The target is the lysozyme inhibitor LprI-like N-terminal domain-containing protein from Enterobacteriaceae.

Target sequence: MTGSIIRFTPARIKWVALAALMSLSYCAAYAAETPASILGAWRIISAEPDHQATARVSTIPGDPRYVGRVIHLDGNSAYGELIWDVDCQQPTYTPQSLMTLDEAILKTSGERYVEPKTPVAKDFGFEQPGNLKITPILIQCKSGYLSTDGVSIKNWVALLSDDSAVMNWFDNSYVVMQRVKSGEKAKPSFSCDAKLNAIEQTICSSDDLSSWDRSVTDAYTIQLQQQQEIDPADKAALAGMKAAQRDWLKKRNQCQTDEACLTKSMQQRTFELVSKIQ

Starting minibinder: MRRRKAKKLDYEELLMYAEEMLQFSLRQWRLYLKRNPKYSAGKREELREAFRAEVEAKVKRFIENPSSPDVDVEKLLKELFEKFREELEKV

In silico complex, binder last:
Amino acid sequence: MTGSIIRFTPARIKWVALAALMSLSYCAAYAAETPASILGAWRIISAEPDHQATARVSTIPGDPRYVGRVIHLDGNSAYGELIWDVDCQQPTYTPQSLMTLDEAILKTSGERYVEPKTPVAKDFGFEQPGNLKITPILIQCKSGYLSTDGVSIKNWVALLSDDSAVMNWFDNSYVVMQRVKSGEKAKPSFSCDAKLNAIEQTICSSDDLSSWDRSVTDAYTIQLQQQQEIDPADKAALAGMKAAQRDWLKKRNQCQTDEACLTKSMQQRTFELVSKIQ
Amino acid sequence: MRRRKAKKLDYEELLMYAEEMLQFSLRQWRLYLKRNPKYSAGKREELREAFRAEVEAKVKRFIENPSSPDVDVEKLLKELFEKFREELEKV
Repeated sequence: MTGSIIRFTPARIKWVALAALMSLSYCAAYAAETPASILGAWRIISAEPDHQATARVSTIPGDPRYVGRVIHLDGNSAYGELIWDVDCQQPTYTPQSLMTLDEAILKTSGERYVEPKTPVAKDFGFEQPGNLKITPILIQCKSGYLSTDGVSIKNWVALLSDDSAVMNWFDNSYVVMQRVKSGEKAKPSFSCDAKLNAIEQTICSSDDLSSWDRSVTDAYTIQLQQQQEIDPADKAALAGMKAAQRDWLKKRNQCQTDEACLTKSMQQRTFELVSKIQ
Repeated sequence: MRRRKAKKLDYEELLMYAEEMLQFSLRQWRLYLKRNPKYSAGKREELREAFRAEVEAKVKRFIENPSSPDVDVEKLLKELFEKFREELEKV
């Protein structure tokens, strides 16, 4: 059998080899494109509920609890730097049919009870037009979930560009994310190029601390702005908010340069401030 | 602490969470109305009904995920909105 040299021609070997190479090329191309394009670390740069909805249950516009956080979309898990959620274990990433941004939003947001009935991308503060074509990628978890709404409304992620993505989020909101690139650092609420004390140097040295420092300042700014909208004549309320922030800063500084202490202090303060927003 | 495990919640835990969500929504609703003082009484009533429907749908979707199988979510929502009936009627 193996001695049949006449029956073992070069043309037959070449033909079998070509078929095998074509099959390998097809499998490699198909397997590499979809998951690789959305895998990686993604920083939330925008978190917006429906601005036209009559109700929200948790999320505020520009929510500083979410903006600045990093979402990781990996082969074995999908997870964030958020302190309340259960990690998505063994995710599958399934591309859906090409559709518009508006169509994807409608599928996860549904119609409103008042006019205009149909939510559109503009209502969530998207810079992109609602007719932008996207390929939503459905995220399904073997256990856990990426957001608290991941069972009744499945999470999807879609590229807006090579380095920008959208994902549906808790409380009928959407996050716009930017791919985290090597060497990129979050900016805290103060200049890292200034003369810094030891605590400020510690914050500037850490991406996580820098992003949480920004979040505290943003939450505080929202609190002050909302108080002025509710009752601009109540100077005592504004002064009380400023005093509370100074008192908190003193407590934060008791952490010295302990990064875990600083992180916990800034996370807790951000959530505390948001809970007080009317 | 590791928050990697889905925990199923009982009726009382879900009711407390649903109450917090409703109270948050009511604060936002009052601000929304304050920002729109020109609405007629008829428009305010229409918006109140829309608010109630939207909050109920959102609360339902959110609590169904962690609920234990024996929790009667519809009963919970009825109890929630009856408890806050007067708060929902204020303008």

All structures and binding outcomes here are computed, not measured.

Problem: Would the binder with p.Arg27Lys, p.Glu54Phe, p.Val55Ile and p.Arg61Asn be predicted to bind less well than its parent, the starting design?

Solution: Yes, far less well, so the parent stays. Binder Glu54 hydrogen-bonds to target Thr54 and Ala55, which a phenylalanine side chain cannot do. That may matter, but the variant cannot be placed reliably, and no mutation is tested alone.

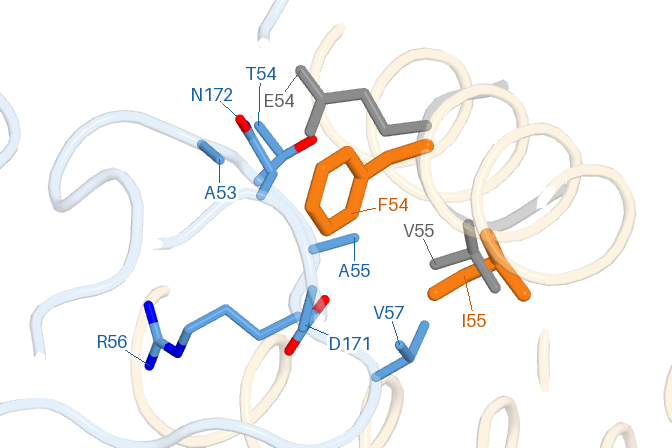
Mutations p.Glu54Phe and p.Val55Ile (old side chains gray, new orange) are overlaid on the parent's pose near target Thr54 and Ala55 (blue). Only one of the repeated predictions is pictured each time, with dashes for its possible hydrogen bonds; the text counts only contacts that most of the models share.

Problem: Do p.Met21Val, p.Phe24Trp and p.Arg27Tyr make predicted binding less effective?

Solution: Yes, far less effective, with no trustworthy pose. In the parent's first helix, Met21 touches target Val57, and Phe24 lies against target Arg56, Val57, Ser58 and Ile60. Shortening one side chain while enlarging the other may spoil the fit to this loop.

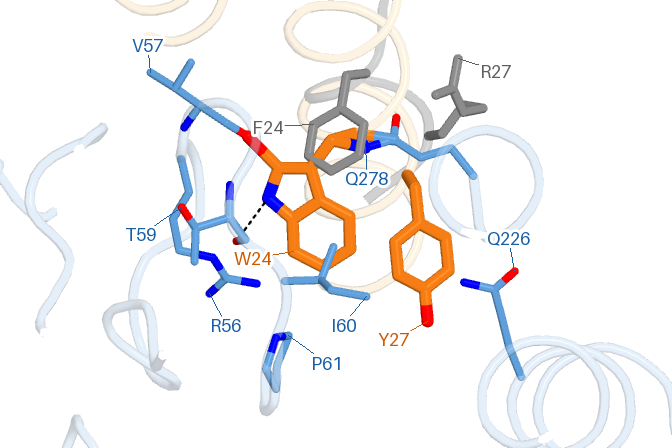
Mutations p.Phe24Trp and p.Arg27Tyr appear with target Arg56, Val57 and Ile60.

Problem: Is it correct that a variant with p.Arg4Lys, p.Arg27Lys and p.Glu46Asp outperforms the parent in modelled binding?

Solution: Correct, by a wide margin, and it becomes the parent. Binder residue 4 switches its salt bridge from target Asp87 to Glu81. Binder residue 27 trades a hydrogen bond to target Ser275 for packing against target Gln278, while residue 46 has no lasting contact either way. These modest changes don't obviously explain so large a gain.

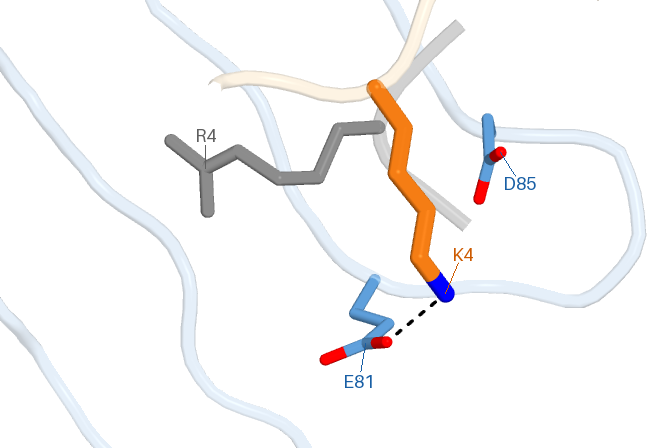
Mutation p.Arg4Lys appears near target Glu81 and Asp85, with the old binder superimposed.

Problem: Would p.Ser25Asp, p.Lys27Leu, p.Lys58Asn and p.Phe62Met be expected to weaken binding?

Solution: Yes, severely, and no dependable complex emerges. In the parent's second helix, Lys58 forms a salt bridge with target Asp171 and hydrogen-bonds to target Ala55 and Asn172. Asparagine, shorter and neutral, probably cannot maintain that network, though the other mutations also alter contact residues.

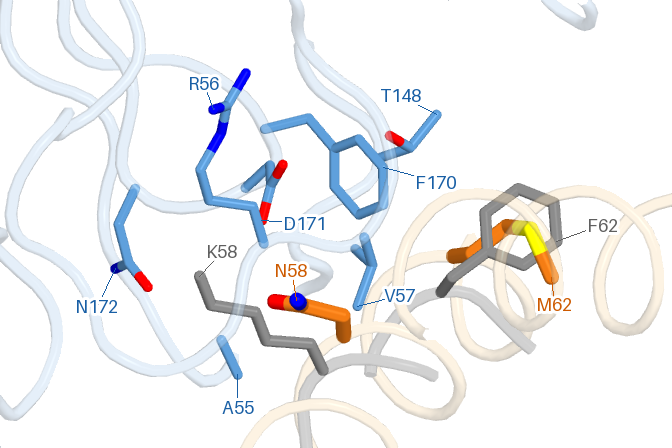
Mutations p.Lys58Asn and p.Phe62Met are overlaid on the parent's pose near target Phe170 and Asp171.

Problem: Do p.Lys4Arg, p.Phe24Leu and p.Trp29Asn render the modelled binder less effective?

Solution: Yes, much less. Binder Arg4 keeps the bridge to target Glu81, but Leu24 retains only target Ile60, and Asn29 gives up packing against target Thr54. The binder shifts and loses further contacts with target Arg56 and Val57, suggesting that the aromatic rings help seat its first helix.

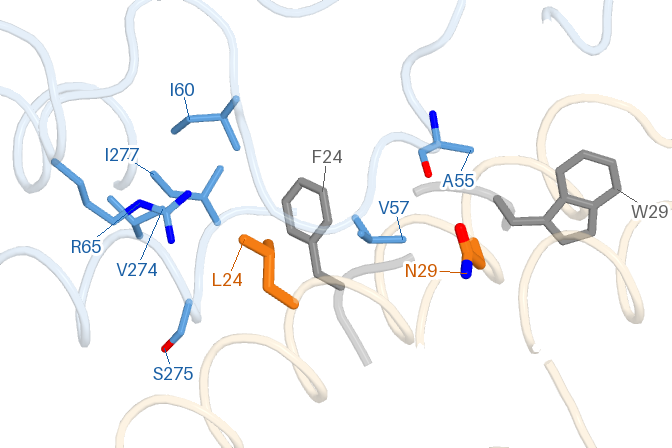
Mutations p.Phe24Leu and p.Trp29Asn appear with target Ala55, Val57 and Ile60.

Problem: Is it correct to expect p.Phe24Ser with p.Arg35Tyr to improve binding?

Solution: Incorrect; the prediction is far worse and the placement uncertain. Binder Arg35 has no stable partner in the parent, so the likelier cause is replacing Phe24's broad ring with a small polar side chain.

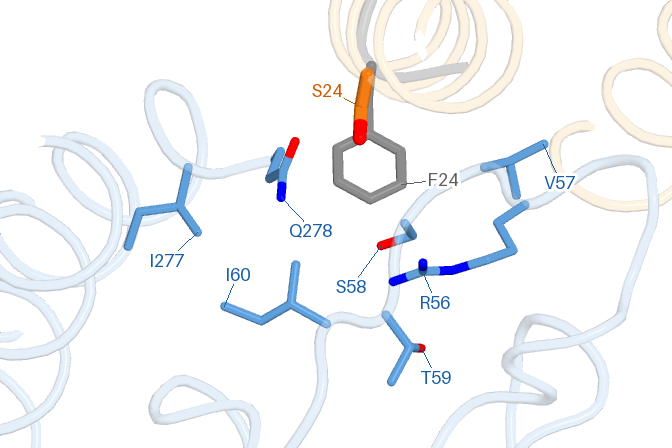
Mutation p.Phe24Ser is overlaid on the parent's pose beside target Arg56 through Ile60.

Problem: Would a variant with p.Ala50His and p.Pro66Met be predicted to bind less well?

Solution: No, better, and both mutations carry forward. Binder His50 touches target Tyr113, as alanine does. Where binder Pro66 only grazes target Tyr145, methionine rests against target Trp84, Tyr145 and Thr148. Its flexible, nonpolar chain plausibly suits this aromatic patch, although contacts also change elsewhere and His50 may contribute.

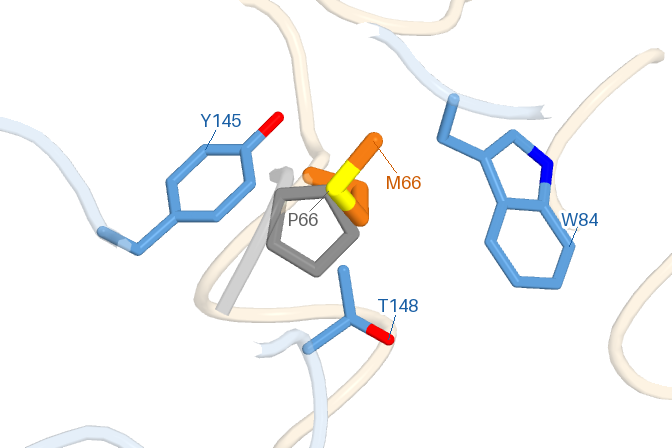
Mutation p.Pro66Met appears with target Trp84, Tyr145 and Thr148.

Problem: Do p.Met21Gln, p.Asp46Glu and p.Asn65Arg reduce predicted binding?

Solution: Yes, sharply. Binder Gln21 keeps target Val57 but loses target Phe170, perhaps because an amide suits these oily neighbours poorly. Binder Arg65 leans on target Tyr145 and could share the blame, while Glu46 makes no regular contact.

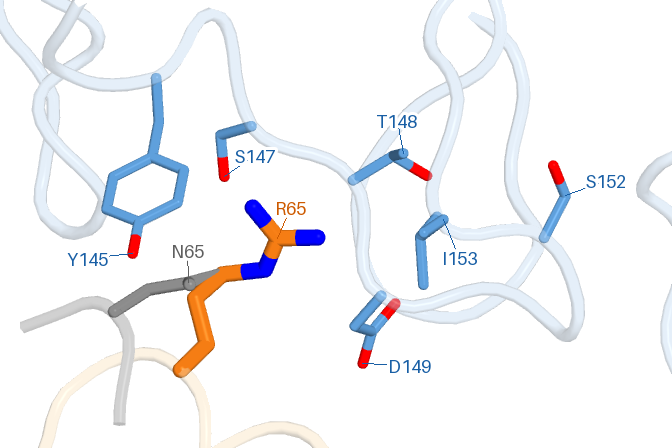
Mutation p.Asn65Arg appears with target Tyr145, Ser147 and Thr148.

Problem: Is it correct that p.Glu20Tyr with p.Leu31Ala beats the parent in computed binding?

Solution: Incorrect; it underperforms. Binder Tyr20 makes fuller contact with target Ser275 than glutamate does, and binder residue 31 has no consistent partner in either form. The contacts leave this decline unexplained.

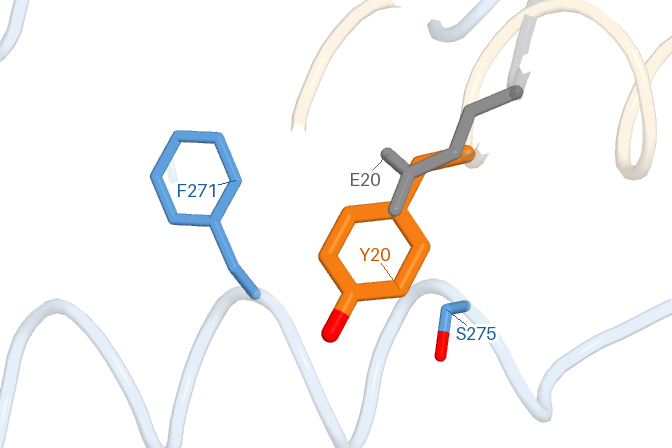
Mutation p.Glu20Tyr appears with target Phe271 and Ser275.

Problem: Would p.Ser25Tyr and p.Val59Asp be expected to loosen binding?

Solution: Yes, greatly, leaving no credible pose. Binder Ser25 hydrogen-bonds to the backbone of target Arg56, where tyrosine may be too bulky. Binder Asp59 would also bring a charge near the nonpolar target Val57.

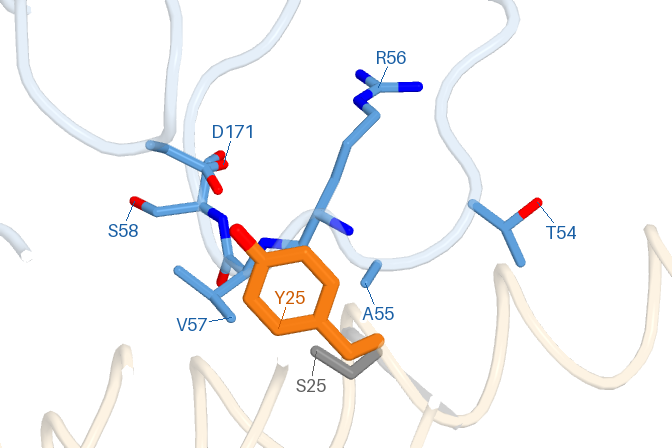
Mutation p.Ser25Tyr is overlaid on the parent's pose near target Arg56 and Val57.

Problem: Do p.Phe62Val and p.Asn65Arg make modelled binding less effective?

Solution: Yes, less effective. Binder residue 62 exchanges target Trp84 for Phe170, and binder Arg65 engages target Tyr145 while binder Met66 loses it. The missing ring may matter, but Arg65 also features in an earlier losing step.

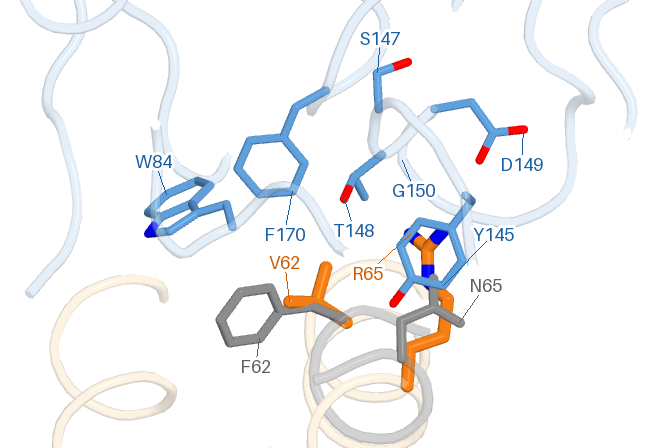
Mutations p.Phe62Val and p.Asn65Arg appear with target Trp84, Tyr145 and Phe170.

Problem: Is it correct to predict better binding from p.Ala6Asn, p.Glu20Asn, p.Phe24Asn and p.Lys27Ile?

Solution: Incorrect; the variant falls far behind. Binder Asn6 gains a hydrogen bond to the backbone of target Asp87, but the pose moves and binder Asn24 merely brushes the loop that phenylalanine covers. Suspicion again falls on replacing Phe24, though it never changes alone.

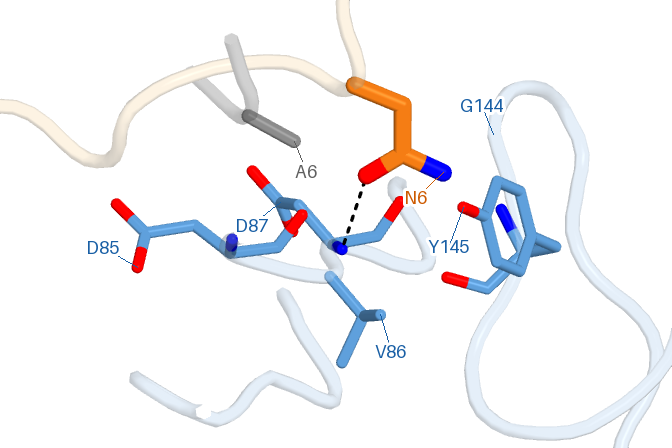
Mutation p.Ala6Asn appears with target Val86, Asp87 and Tyr145.

Problem: Would p.Gln28Arg, p.Tyr32Phe, p.Lys38Glu and p.Tyr39Val weaken predicted binding?

Solution: No, they improve it, giving a new parent. Binder Phe32 preserves the packing against target Thr54, Tyr113 and Val114. Binder Arg28 replaces a hydrogen bond to target Arg56 with packing, despite their like charges, and binder loop residues Glu38 and Val39 have no lasting partners. The contacts offer no clear reason for the gain.

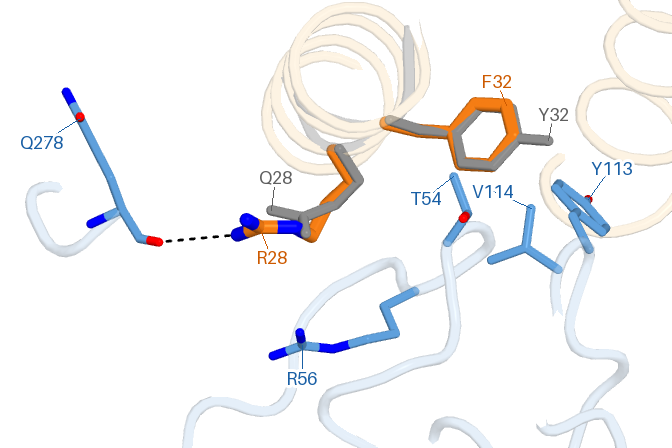
Mutations p.Tyr32Phe and p.Gln28Arg appear with target Arg56, Tyr113 and Val114.

Problem: Do p.Lys7Ala, p.Tyr17Phe, p.His50Trp and p.Lys58Arg make computed binding less effective?

Solution: Yes, drastically, and the binder's position becomes uncertain. Arginine keeps the charge of binder Lys58, but its broader tip may not fit the network around target Asp171. Replacing binder His50 could also cost its hydrogen bond to target Glu111.

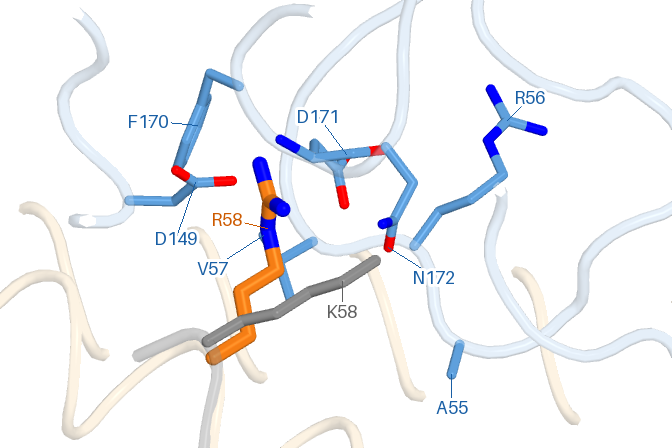
Mutation p.Lys58Arg is overlaid on the parent's pose near target Ala55, Asp171 and Asn172.

Problem: Is it correct that p.Met1Ser with p.Lys5Val outperforms the parent in predicted binding?

Solution: Incorrect; they are on par, and the parent stays. Neither original residue holds the target steadily, and binder Ser1 only skims target Tyr79, so these positions probably contribute little.

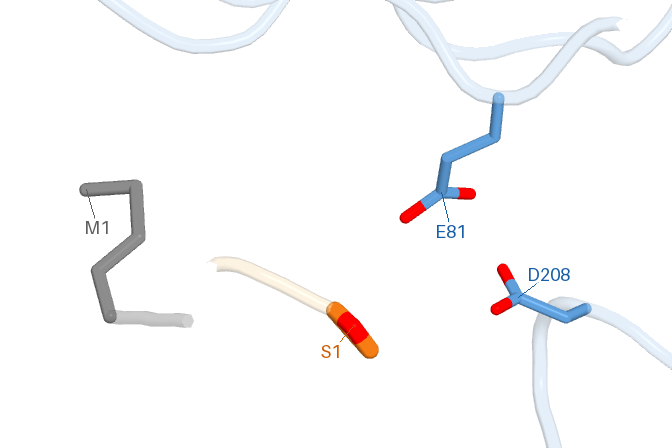
Mutation p.Met1Ser appears with target Glu81 and Asp208, with the old binder superimposed.

Problem: Would a variant with p.Phe32Asp and p.Arg61Gln be expected to bind less well?

Solution: Yes, far less well. Binder Asp32 loses target Tyr113 and Val114, even as binder Gln61 settles against target Asp149 and Gly150. A short, charged side chain is probably a poor substitute for a ring on that largely nonpolar patch.

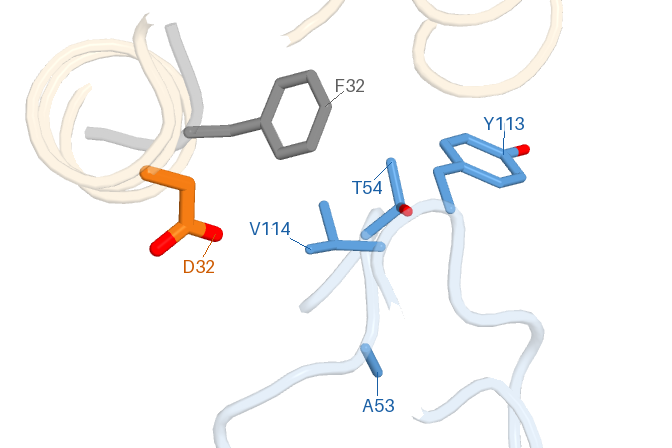
Mutation p.Phe32Asp appears with target Thr54, Tyr113 and Val114.

Problem: Do p.Lys4Arg and p.Leu31Ala render the modelled binder less effective?

Solution: No, about equally effective, so the parent is kept. Binder Arg4 adds only glancing contacts, including target Glu81, and binder residue 31 stays unengaged. This tolerance hints that the earlier losses involving these mutations come from their companions, such as p.Glu20Tyr.

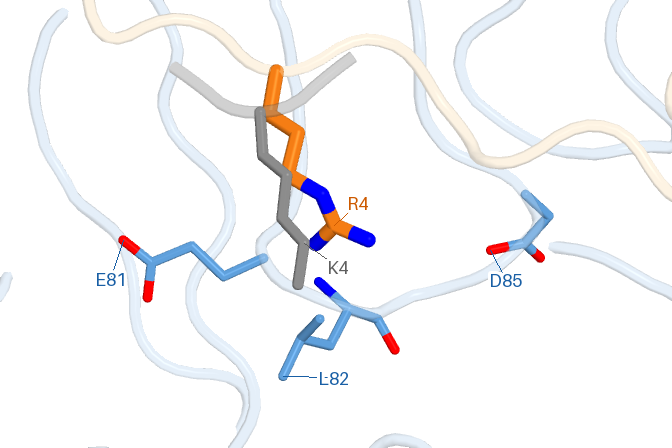
Mutation p.Lys4Arg appears with target Glu81, Leu82 and Asp85.

The best design carries p.Arg4Lys, p.Arg27Lys, p.Gln28Arg, p.Tyr32Phe, p.Lys38Glu, p.Tyr39Val, p.Glu46Asp, p.Ala50His and p.Pro66Met. It has a confidently modelled interface and is predicted to bind far better than the start.

Final sequence: MRRKKAKKLDYEELLMYAEEMLQFSLKRWRLFLKRNPEVSAGKREDLREHFRAEVEAKVKRFIENMSSPDVDVEKLLKELFEKFREELEKV

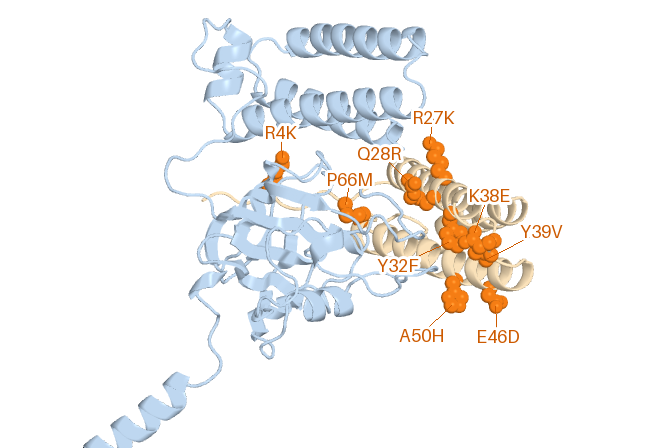
The final complex shows the target in pale blue and the binder in pale orange, with side chains that differ from the start as orange spheres.

The predictions favor a binder whose two helices grip the target loop from Thr54 to Ile60. On the binder, that means phenylalanine at 24, nonpolar methionine at 21, a small hydrogen-bonding serine at 25, and lysine at 58 to link that loop with target Asp171 and Asn172.

Two further patches support this grip. Around target Tyr113 and Glu111, the predictions favor aromatic binder residues at 32 and 51, with hydrogen-bonding His50 and Glu54. Against target Trp84, they favor large aromatic or nonpolar side chains, here binder Tyr17, Phe62 and Met66.

Binder positions 1, 4, 5 and 31 look tolerant. Because every step combines mutations, the warnings are inferences: avoid replacing binder Phe24 or Lys58, adding bulk or charge at 25, or putting strongly polar side chains at 21 or 32.